Sequence changes in an antibody Fv against a tetratricopeptide repeat protein

The target is a tetratricopeptide repeat protein from Gammaproteobacteria.

Target sequence: MNKPLRQWLLAQASYYMEYLQPRKSIALLEAVKRFEPKNPDVYRMLSYAYLQIDRPEDSIKAADTFLQYAKPGMDTRAIKWIKGRALLKKRKKAAVK

Starting Fv, numbered sequentially along each chain: VH: QVQLVQSGAEVKKPGASVKVSCKASGYTFFDHLIHWVRQAPGQGLEWMGYIDPLLNVANYHQNFKDRVTMTRDTSISTAYMELSRLRSDDTAVYYCARALTPSRGGEAFDPWGQGTTVTVSS VL: DIVMSQSPSSLSASVGDRVTITCKSSQSLVFNPNGKKALAWYQQKPGKSPKLLIYWVSNRASGVPDRFSGSGSGTDFTLTISSLQPEDFATYYCQQYFWTVTFGQGTKLEIK

This is the structural model for those sequences.
């Protein structure tokens, strides 16, 4: 997948999340993932999208996949922040049960 | 208190680039988009695009997409706008502005930075 | 882009006057997820950055005096200042934020 097309698709996925359509964002990102299964940017976006639809386990899995594929020197503050929120949500759901 | 503080005024020649910084404080940097808007002397407001500081994804207005890059540094809660191949009609005040809602459900802007004057003269 | 047309481009008024500024969008601003119209109003004084007044057509931003109100019907939107104060002389902009962002050209409000 060429860089201009990837950037455009990721911008569209961000736009869907911005306009409160995270399920459309997930569908788009899962399609991008099939072509670029080791692209960490896709997993950061999936991690946030799954958090938005109250699926913290899937959010954590995507965050860990981001960290697996992140290149040396890549900023990990954002994904760790997302994962922390997902872990908190997972604990809150477990405590209710 | 929520605050956006921008870098100082710049004077550039045509063909150069400028990079304006916007340091955020008083809120969770990841929760809000940062938009960039410019205003030429005596003119109205022109939207340039935004950076999503959480996802590291930018969206540019088509008039700027070939010349603008919007980035951020999460370690210092700072957004950047870089405009290349400057022309005299790029002379303007450049503002950063925060999207109002953390839920990403609205694009009204509050607050705005103080503005950065960029002068491009031959 | 959605075009935002403001009128008037300039306006002279006296302290205490009721002032109405209008803005028309070239297409619907209905944001389907919440059913609200994606329209805001800003005030800008010379040498200063814009200040948010109104968002979602009629919601006042924090700290904005209640003499400022917004309304809309279809694609026509109105900012009203019920009793003009000395500090209200400024330029006013409408903004749409439906998919992208577009501003109106501005309305300069001057003292008579």
């Amino acid at each position: 997948m060429n860089k201009p097309l990837r950037q455009w698709l990721l911008a569209q996925a961000s736009y869907y999340m911005e306009y409160l359509q995270p399920r459309k964002s997930i569908a788009l990102l899962e399609a991008v993932k099939r072509f670029e299964p080791k692209n960490p940017d896709v997993y950061r976006m999936l991690s946030y999208a799954y958090l938005q639809i109250d699926r913290p386990e899937d959010s954590i899995k995507a965050a860990d996949t981001f960290l697996q594929y992140a290149k040396p020197g890549m900023d990990t503050r954002a994904i760790k922040w997302i994962k922390g929120r997902a872990l908190l949500k997972k604990r809150k759901k477990a405590a209710v049960k | 208190q929520v605050q956006l503080v921008q870098s100082g005024a710049e004077v550039k020649k045509p063909g150069a680039s400028v990079k304006v910084s916007c340091k955020a404080s008083g809120y969770t940097f990841f929760d809000h988009l940062i938009h960039w808007v410019r205003q030429a002397p005596g003119q109205g407001l022109e939207w340039m695009g935004y950076i999503d500081p959480l996802l590291n994804v930018a969206n540019y207005h088509q008039n700027f997409k070939d010349r603008v890059t919007m980035t951020r540094d999460t370690s210092i809660s700072t957004a950047y706008m870089e405009l290349s191949r400057l022309r005299s009609d790029d002379t303007a005040v450049y503002y950063c502005a925060r999207a109002l809602t953390p839920s990403r459900g609205g694009e009204a802007f509050d607050p705005w930075g103080q503005g950065t004057t960029v002068t491009v003269s031959s | 882009d959605i075009v935002m047309s403001q009128s008037p481009s300039s306006l002279s008024a006296s302290v205490g006057d009721r002032v109405t500024i209008t803005c028309k969008s070239s297409q619907s601003l209905v944001f389907n997820p919440n059913g609200k119209k994606a329209l805001a109003w800003y005030q800008q004084k010379p040498g200063k950055s814009p200040k948010l007044l109104i968002y979602w057509v009629s919601n006042r931003a924090s700290g904005v005096p209640d003499r400022f109100s917004g309304s809309g019907s279809g694609t026509d939107f109105t900012l009203t200042i019920s009793s003009l104060q000395p500090e209200d002389f400024a330029t006013y902009y409408c903004q749409q934020y439906f998919w992208t962002v577009t501003f109106g050209q501005g309305t300069k409000l001057e003292i008579k």

All structures here, and the effect of every change, are inferred from computational predictions of the interface rather than measured.

(1) With the starting Fv as the template, the first mutant is heavy p.Phe30Glu + light p.Phe31Met. Heavy Phe30, in CDR-H1, lies against target Arg77, Ala78 and Trp81, while light Phe31, in CDR-L1, rests on target Tyr19. Predicted affinity decreases sharply. No reliable bound arrangement emerges, so there are no new contacts to inspect. Losing aromatic packing is a plausible cause, but either change could be responsible.

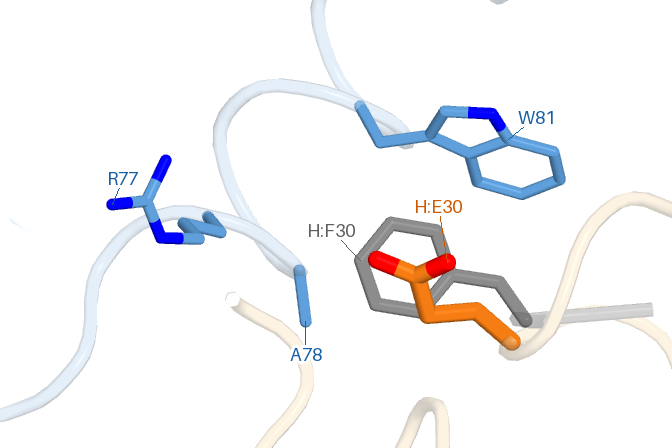
Heavy p.Phe30Glu overlaid on the template's pose, with the old side chain in gray, the new one in orange, and target Arg77, Ala78 and Trp81 in blue. Throughout, dashed lines are the polar contacts of just the one model drawn; some don't hold up in repeat predictions, and the text doesn't count them.

(2) Light p.Trp99Leu alters a CDR-L3 residue that leans on target Tyr15 and hydrogen bonds through its backbone to target Tyr19. The mutant is predicted to bind much more weakly, and its position on the target is uncertain. A branched leucine may fit poorly where the flat indole meets the tyrosine.

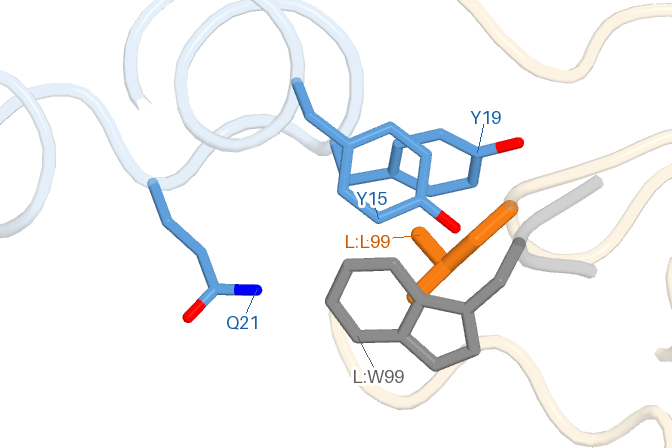
Light p.Trp99Leu overlaid on the template's pose, beside target Tyr15, Tyr19 and Gln21.

(3) Next door, light p.Phe98Glu replaces a residue whose contact is a backbone hydrogen bond to target Tyr19. There is a large decrease in predicted affinity, with no dependable model of the complex. Glutamate could make the same backbone bond, so that contact does not explain the result. Perhaps the ring supports the loop, or a negative charge is unwelcome here.

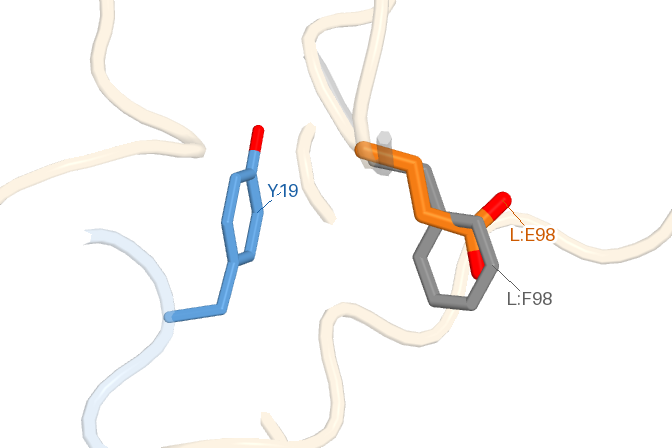
Light p.Phe98Glu and target Tyr19, shown in the template's pose.

(4) Light p.Phe31Pro removes the CDR-L1 ring that rests on target Tyr19. Predicted binding is far weaker, and the Fv cannot be placed with confidence. Proline both gives up the aromatic surface and constrains the backbone, and either effect could disturb this loop's fit.

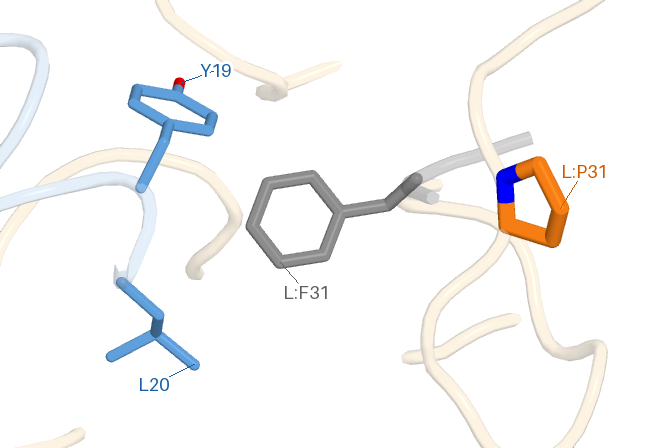
Light p.Phe31Pro superimposed on the template's pose, near target Tyr19 and Leu20.

(5) In CDR-H2, heavy p.Leu55Asn changes a leucine that nestles among target Met17, Met45 and Tyr48, with a backbone hydrogen bond to target Arg44. Predicted affinity falls steeply, leaving no well-defined complex. Asparagine is similar in size but polar, so the likely problem is burying an amide against methionines and an aromatic ring.

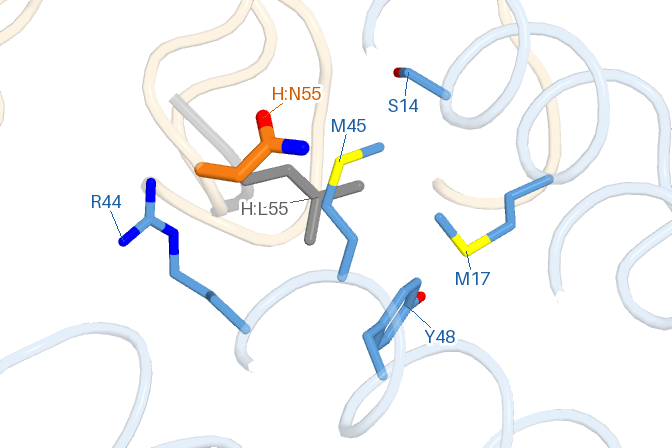
Heavy p.Leu55Asn in the template's pose, among target Ser14, Met17, Arg44, Met45 and Tyr48.

(6) This mutant combines heavy p.Asp31Glu + light p.Trp99Gly. Heavy Asp31 touches target Trp81 and forms a salt bridge with target Arg85; light Trp99 meets target Tyr15 and Tyr19. The pair is predicted to bind more tightly and becomes the template. Heavy Glu31 keeps the Trp81 contact without the salt bridge, and light Gly99 keeps the backbone bond to Tyr19 without the Tyr15 packing. These contacts do not explain a gain, and neither change is tested alone. Given the result with leucine at light 99, glycine may allow a backbone shape or close approach that leucine cannot.

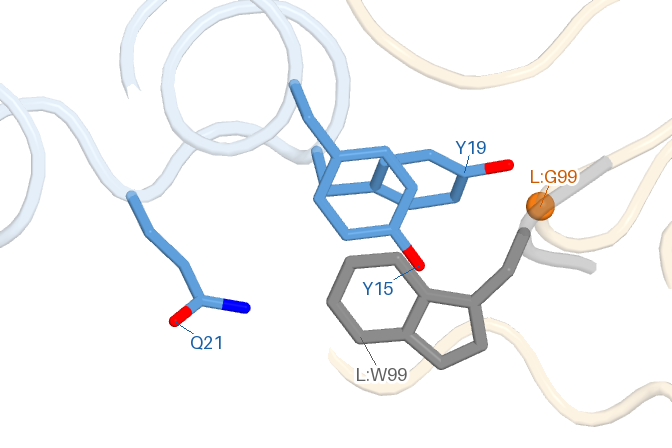
Light p.Trp99Gly with target Tyr15, Tyr19 and Gln21.

(7) Heavy p.Glu31Leu + heavy p.Gly105Leu replaces the glutamate against target Trp81 and a CDR-H3 glycine that hydrogen bonds, backbone to backbone, with target Glu18. Predicted affinity decreases greatly. Heavy Leu31 still meets Trp81, but heavy Leu105 only grazes Glu18, and heavy Phe30 loses its contacts with target Arg77 and Ala78. A side chain at 105 may hold the loop too far away for the backbone bond, though the lost charge at 31 could also matter.

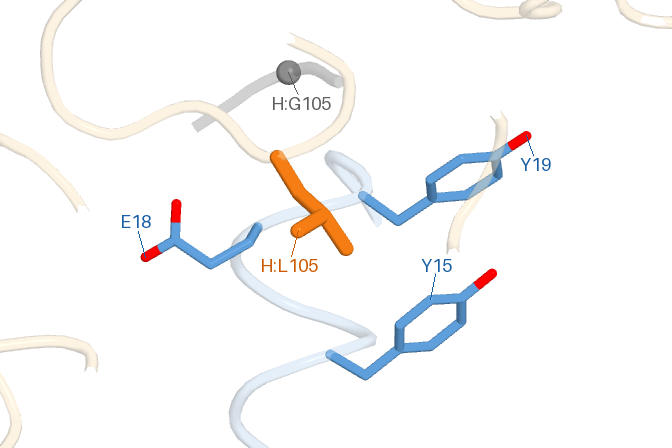
Heavy p.Gly105Leu near target Tyr15, Glu18 and Tyr19, with the template overlaid on the mutant's pose.

(8) Heavy p.Leu54Met + light p.Phe31Trp changes two hydrophobic contacts. Heavy Leu54 sits among target Tyr48, Ala78, Trp81 and Ile82, and in this template light Phe31 touches target Tyr19 and Leu20. The mutant is predicted to bind more weakly. The methionine loses Ala78 and the tryptophan loses Leu20, while their other contacts persist. Shape seems to matter beyond hydrophobicity, although the cost cannot be assigned to either site.

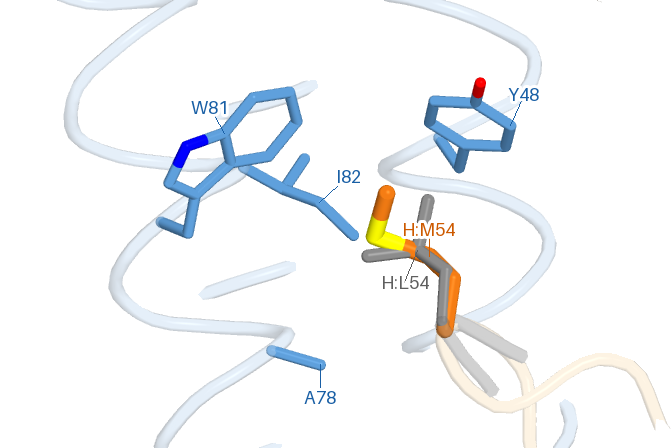
Heavy p.Leu54Met among target Tyr48, Ala78, Trp81 and Ile82.

(9) Heavy p.Arg104Tyr exchanges the CDR-H3 arginine that lies against target Glu18 and Tyr48. Much weaker binding is predicted, and the docking is too uncertain to assign contacts. Although the arginine makes no salt bridge in the template, its positive charge may suit the surroundings of Glu18, and a rigid ring may fit less easily.

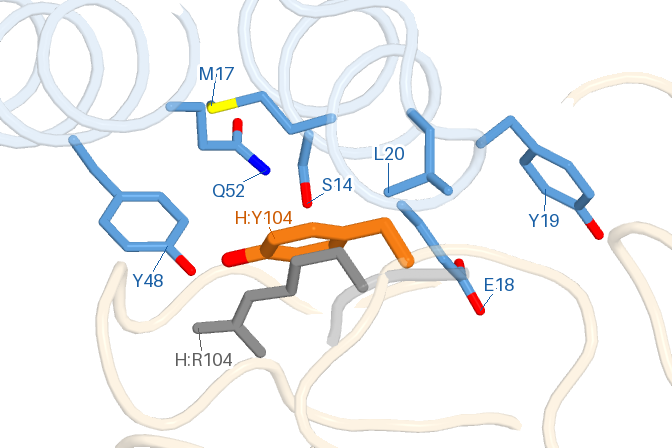
Heavy p.Arg104Tyr overlaid on the template's pose, with target Ser14, Met17, Glu18, Tyr19, Leu20, Tyr48 and Gln52.

(10) Heavy p.Gly106Tyr adds a ring at a CDR-H3 position that only brushes target Glu18. Predicted affinity decreases. The tyrosine does find a partner in target Tyr15, but that contact presumably fails to repay the cost of crowding or stiffening a glycine-rich stretch of the loop.

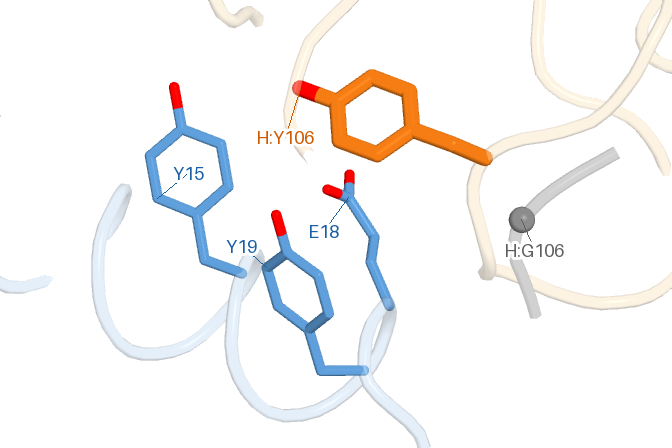
Heavy p.Gly106Tyr beside target Tyr15, Glu18 and Tyr19.

(11) Heavy p.Arg104Leu puts an aliphatic side chain in place of the arginine against target Glu18 and Tyr48. This mutant is predicted to bind far more weakly, with no trustworthy placement on the target. Since tyrosine and leucine both fare badly, nonpolar bulk appears insufficient; arginine's charge, reach or flexibility probably matters.

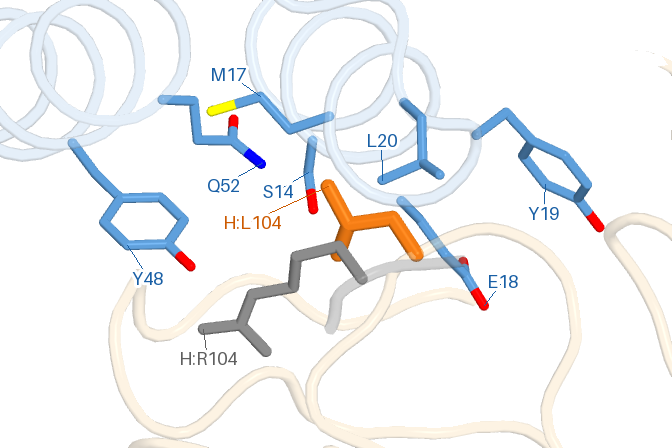
Heavy p.Arg104Leu in the template's pose, with nearby target residues including Glu18, Leu20 and Tyr48.

(12) Back in CDR-H1, heavy p.Thr28Asp changes a threonine that touches target Trp81. Predicted affinity increases, and this mutant takes over as the template. The aspartate keeps that contact, adds a hydrogen bond to Trp81 and forms a salt bridge with target Arg85. Heavy Thr74, in the framework, also gains a contact with target Arg77. A short carboxylate likely suits this spot because it can engage both the indole and the neighboring positive charge.

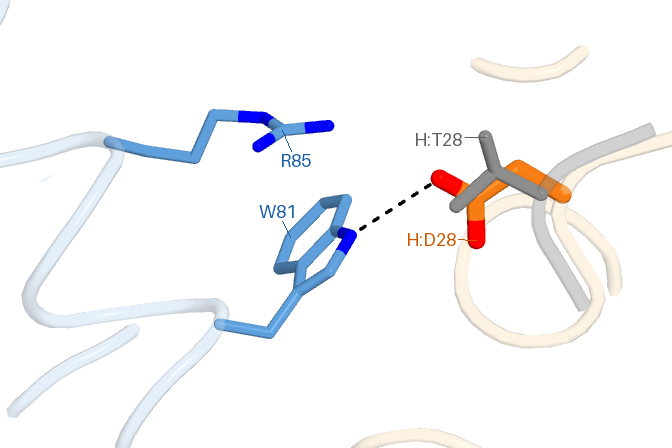
Heavy p.Thr28Asp with target Trp81 and Arg85.

(13) Heavy p.Tyr50Val + heavy p.Asn59Phe alters two CDR-H2 residues with only glancing contacts, Tyr50 to target Ser14 and Asn59 to target Ala11 and Ser14. The result is a large drop in predicted affinity. Heavy Phe59 settles against Ala11 and light Phe98 regains a backbone bond to target Tyr19, but heavy Val50 has no consistent partner on the target. These contacts hardly account for the loss. The tyrosine may support the neighboring loops, or the new ring may be too bulky.

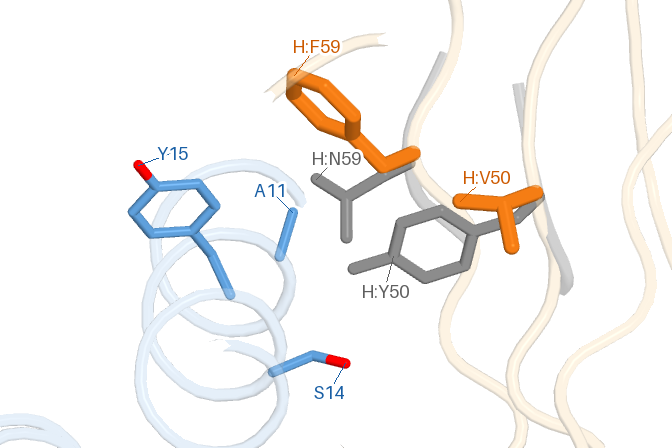
Heavy p.Tyr50Val + heavy p.Asn59Phe near target Ala11, Ser14 and Tyr15.

(14) Heavy p.Leu54Asp replaces the leucine surrounded by target Tyr48, Ala78, Trp81 and Ile82. Binding is predicted to be much weaker, and no convincing complex results. Burying a carboxylate in this nonpolar pocket is probably costly. Together with the methionine-containing mutant, this suggests a preference for leucine's shape and hydrophobicity.

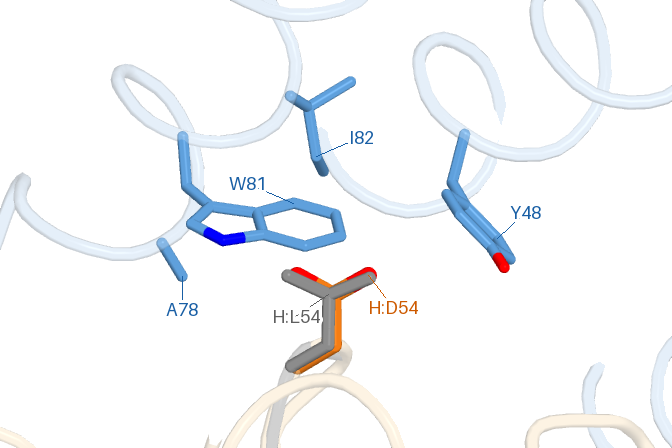
Heavy p.Leu54Asp superimposed on the template's pose, among target Tyr48, Ala78, Trp81 and Ile82.

(15) Heavy p.Asp52Asn turns an acid into an amide at a CDR-H2 position that only skims target Ser14. The mutant is predicted to bind much more tightly, and the change is kept. Heavy Asn52 now lies against target Glu18 and hydrogen bonds to it. Elsewhere, heavy Arg104 gains a contact with target Leu20, and heavy Arg72 loses its salt bridge to target Asp75. The likely benefit is that a charge that would repel Glu18 gives way to a hydrogen bond donor of nearly the same size.

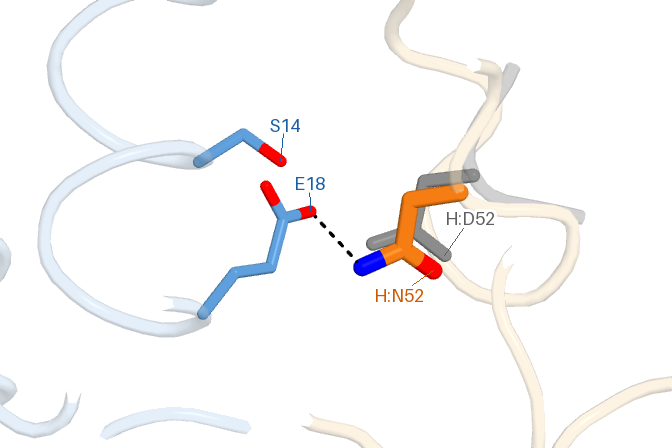
Heavy p.Asp52Asn with target Ser14 and Glu18.

The best design of the series is mutant 15, which carries heavy p.Thr28Asp + heavy p.Asp31Glu + heavy p.Asp52Asn + light p.Trp99Gly. It is predicted to bind far more tightly than the starting Fv, with a confidently modelled interface.

Its sequence: VH: QVQLVQSGAEVKKPGASVKVSCKASGYDFFEHLIHWVRQAPGQGLEWMGYINPLLNVANYHQNFKDRVTMTRDTSISTAYMELSRLRSDDTAVYYCARALTPSRGGEAFDPWGQGTTVTVSS VL: DIVMSQSPSSLSASVGDRVTITCKSSQSLVFNPNGKKALAWYQQKPGKSPKLLIYWVSNRASGVPDRFSGSGSGTDFTLTISSLQPEDFATYYCQQYFGTVTFGQGTKLEIK

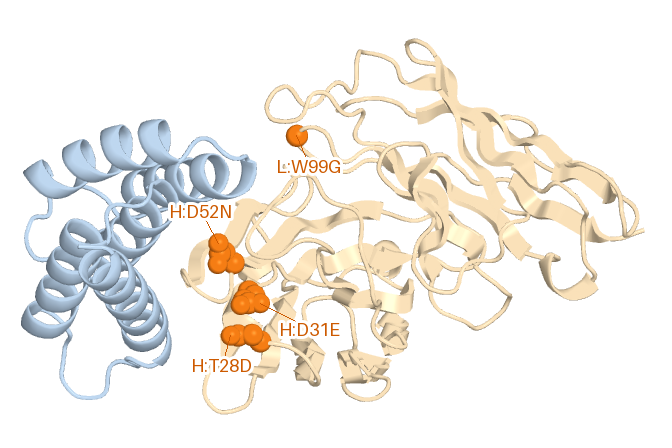
The whole final complex, with the target in pale blue, the Fv in pale orange and the side chains that differ from the start as orange spheres.

Against this target, the predictions favor a hydrophobic center: leucines at heavy 54 and 55 covering target Met17, Met45, Tyr48, Ala78, Trp81 and Ile82. Phenylalanines flank it, heavy 30 against target Arg77, Ala78 and Trp81, and light 31 against target Tyr19 and Leu20. Acidic side chains suit the edge at target Trp81 and Arg85, where heavy Asp28 and Glu31 both form salt bridges in the final model, although only Asp28 is tested as a single change.

Around target Glu18, the predictions favor neutral hydrogen bond donors, supplied by heavy Asn52 and Tyr50. They also favor keeping heavy Arg104 and light Phe98, whose importance exceeds what their final contacts suggest. Glycines at heavy 105, heavy 106 and light 99 appear to let the backbone bond to target Glu18 and Tyr19. The things to avoid are polar or charged groups in the leucine pockets, an acid at heavy 52 or light 98, proline at light 31, leucine at light 99, and bulk at the CDR-H3 glycines, even where it adds a contact.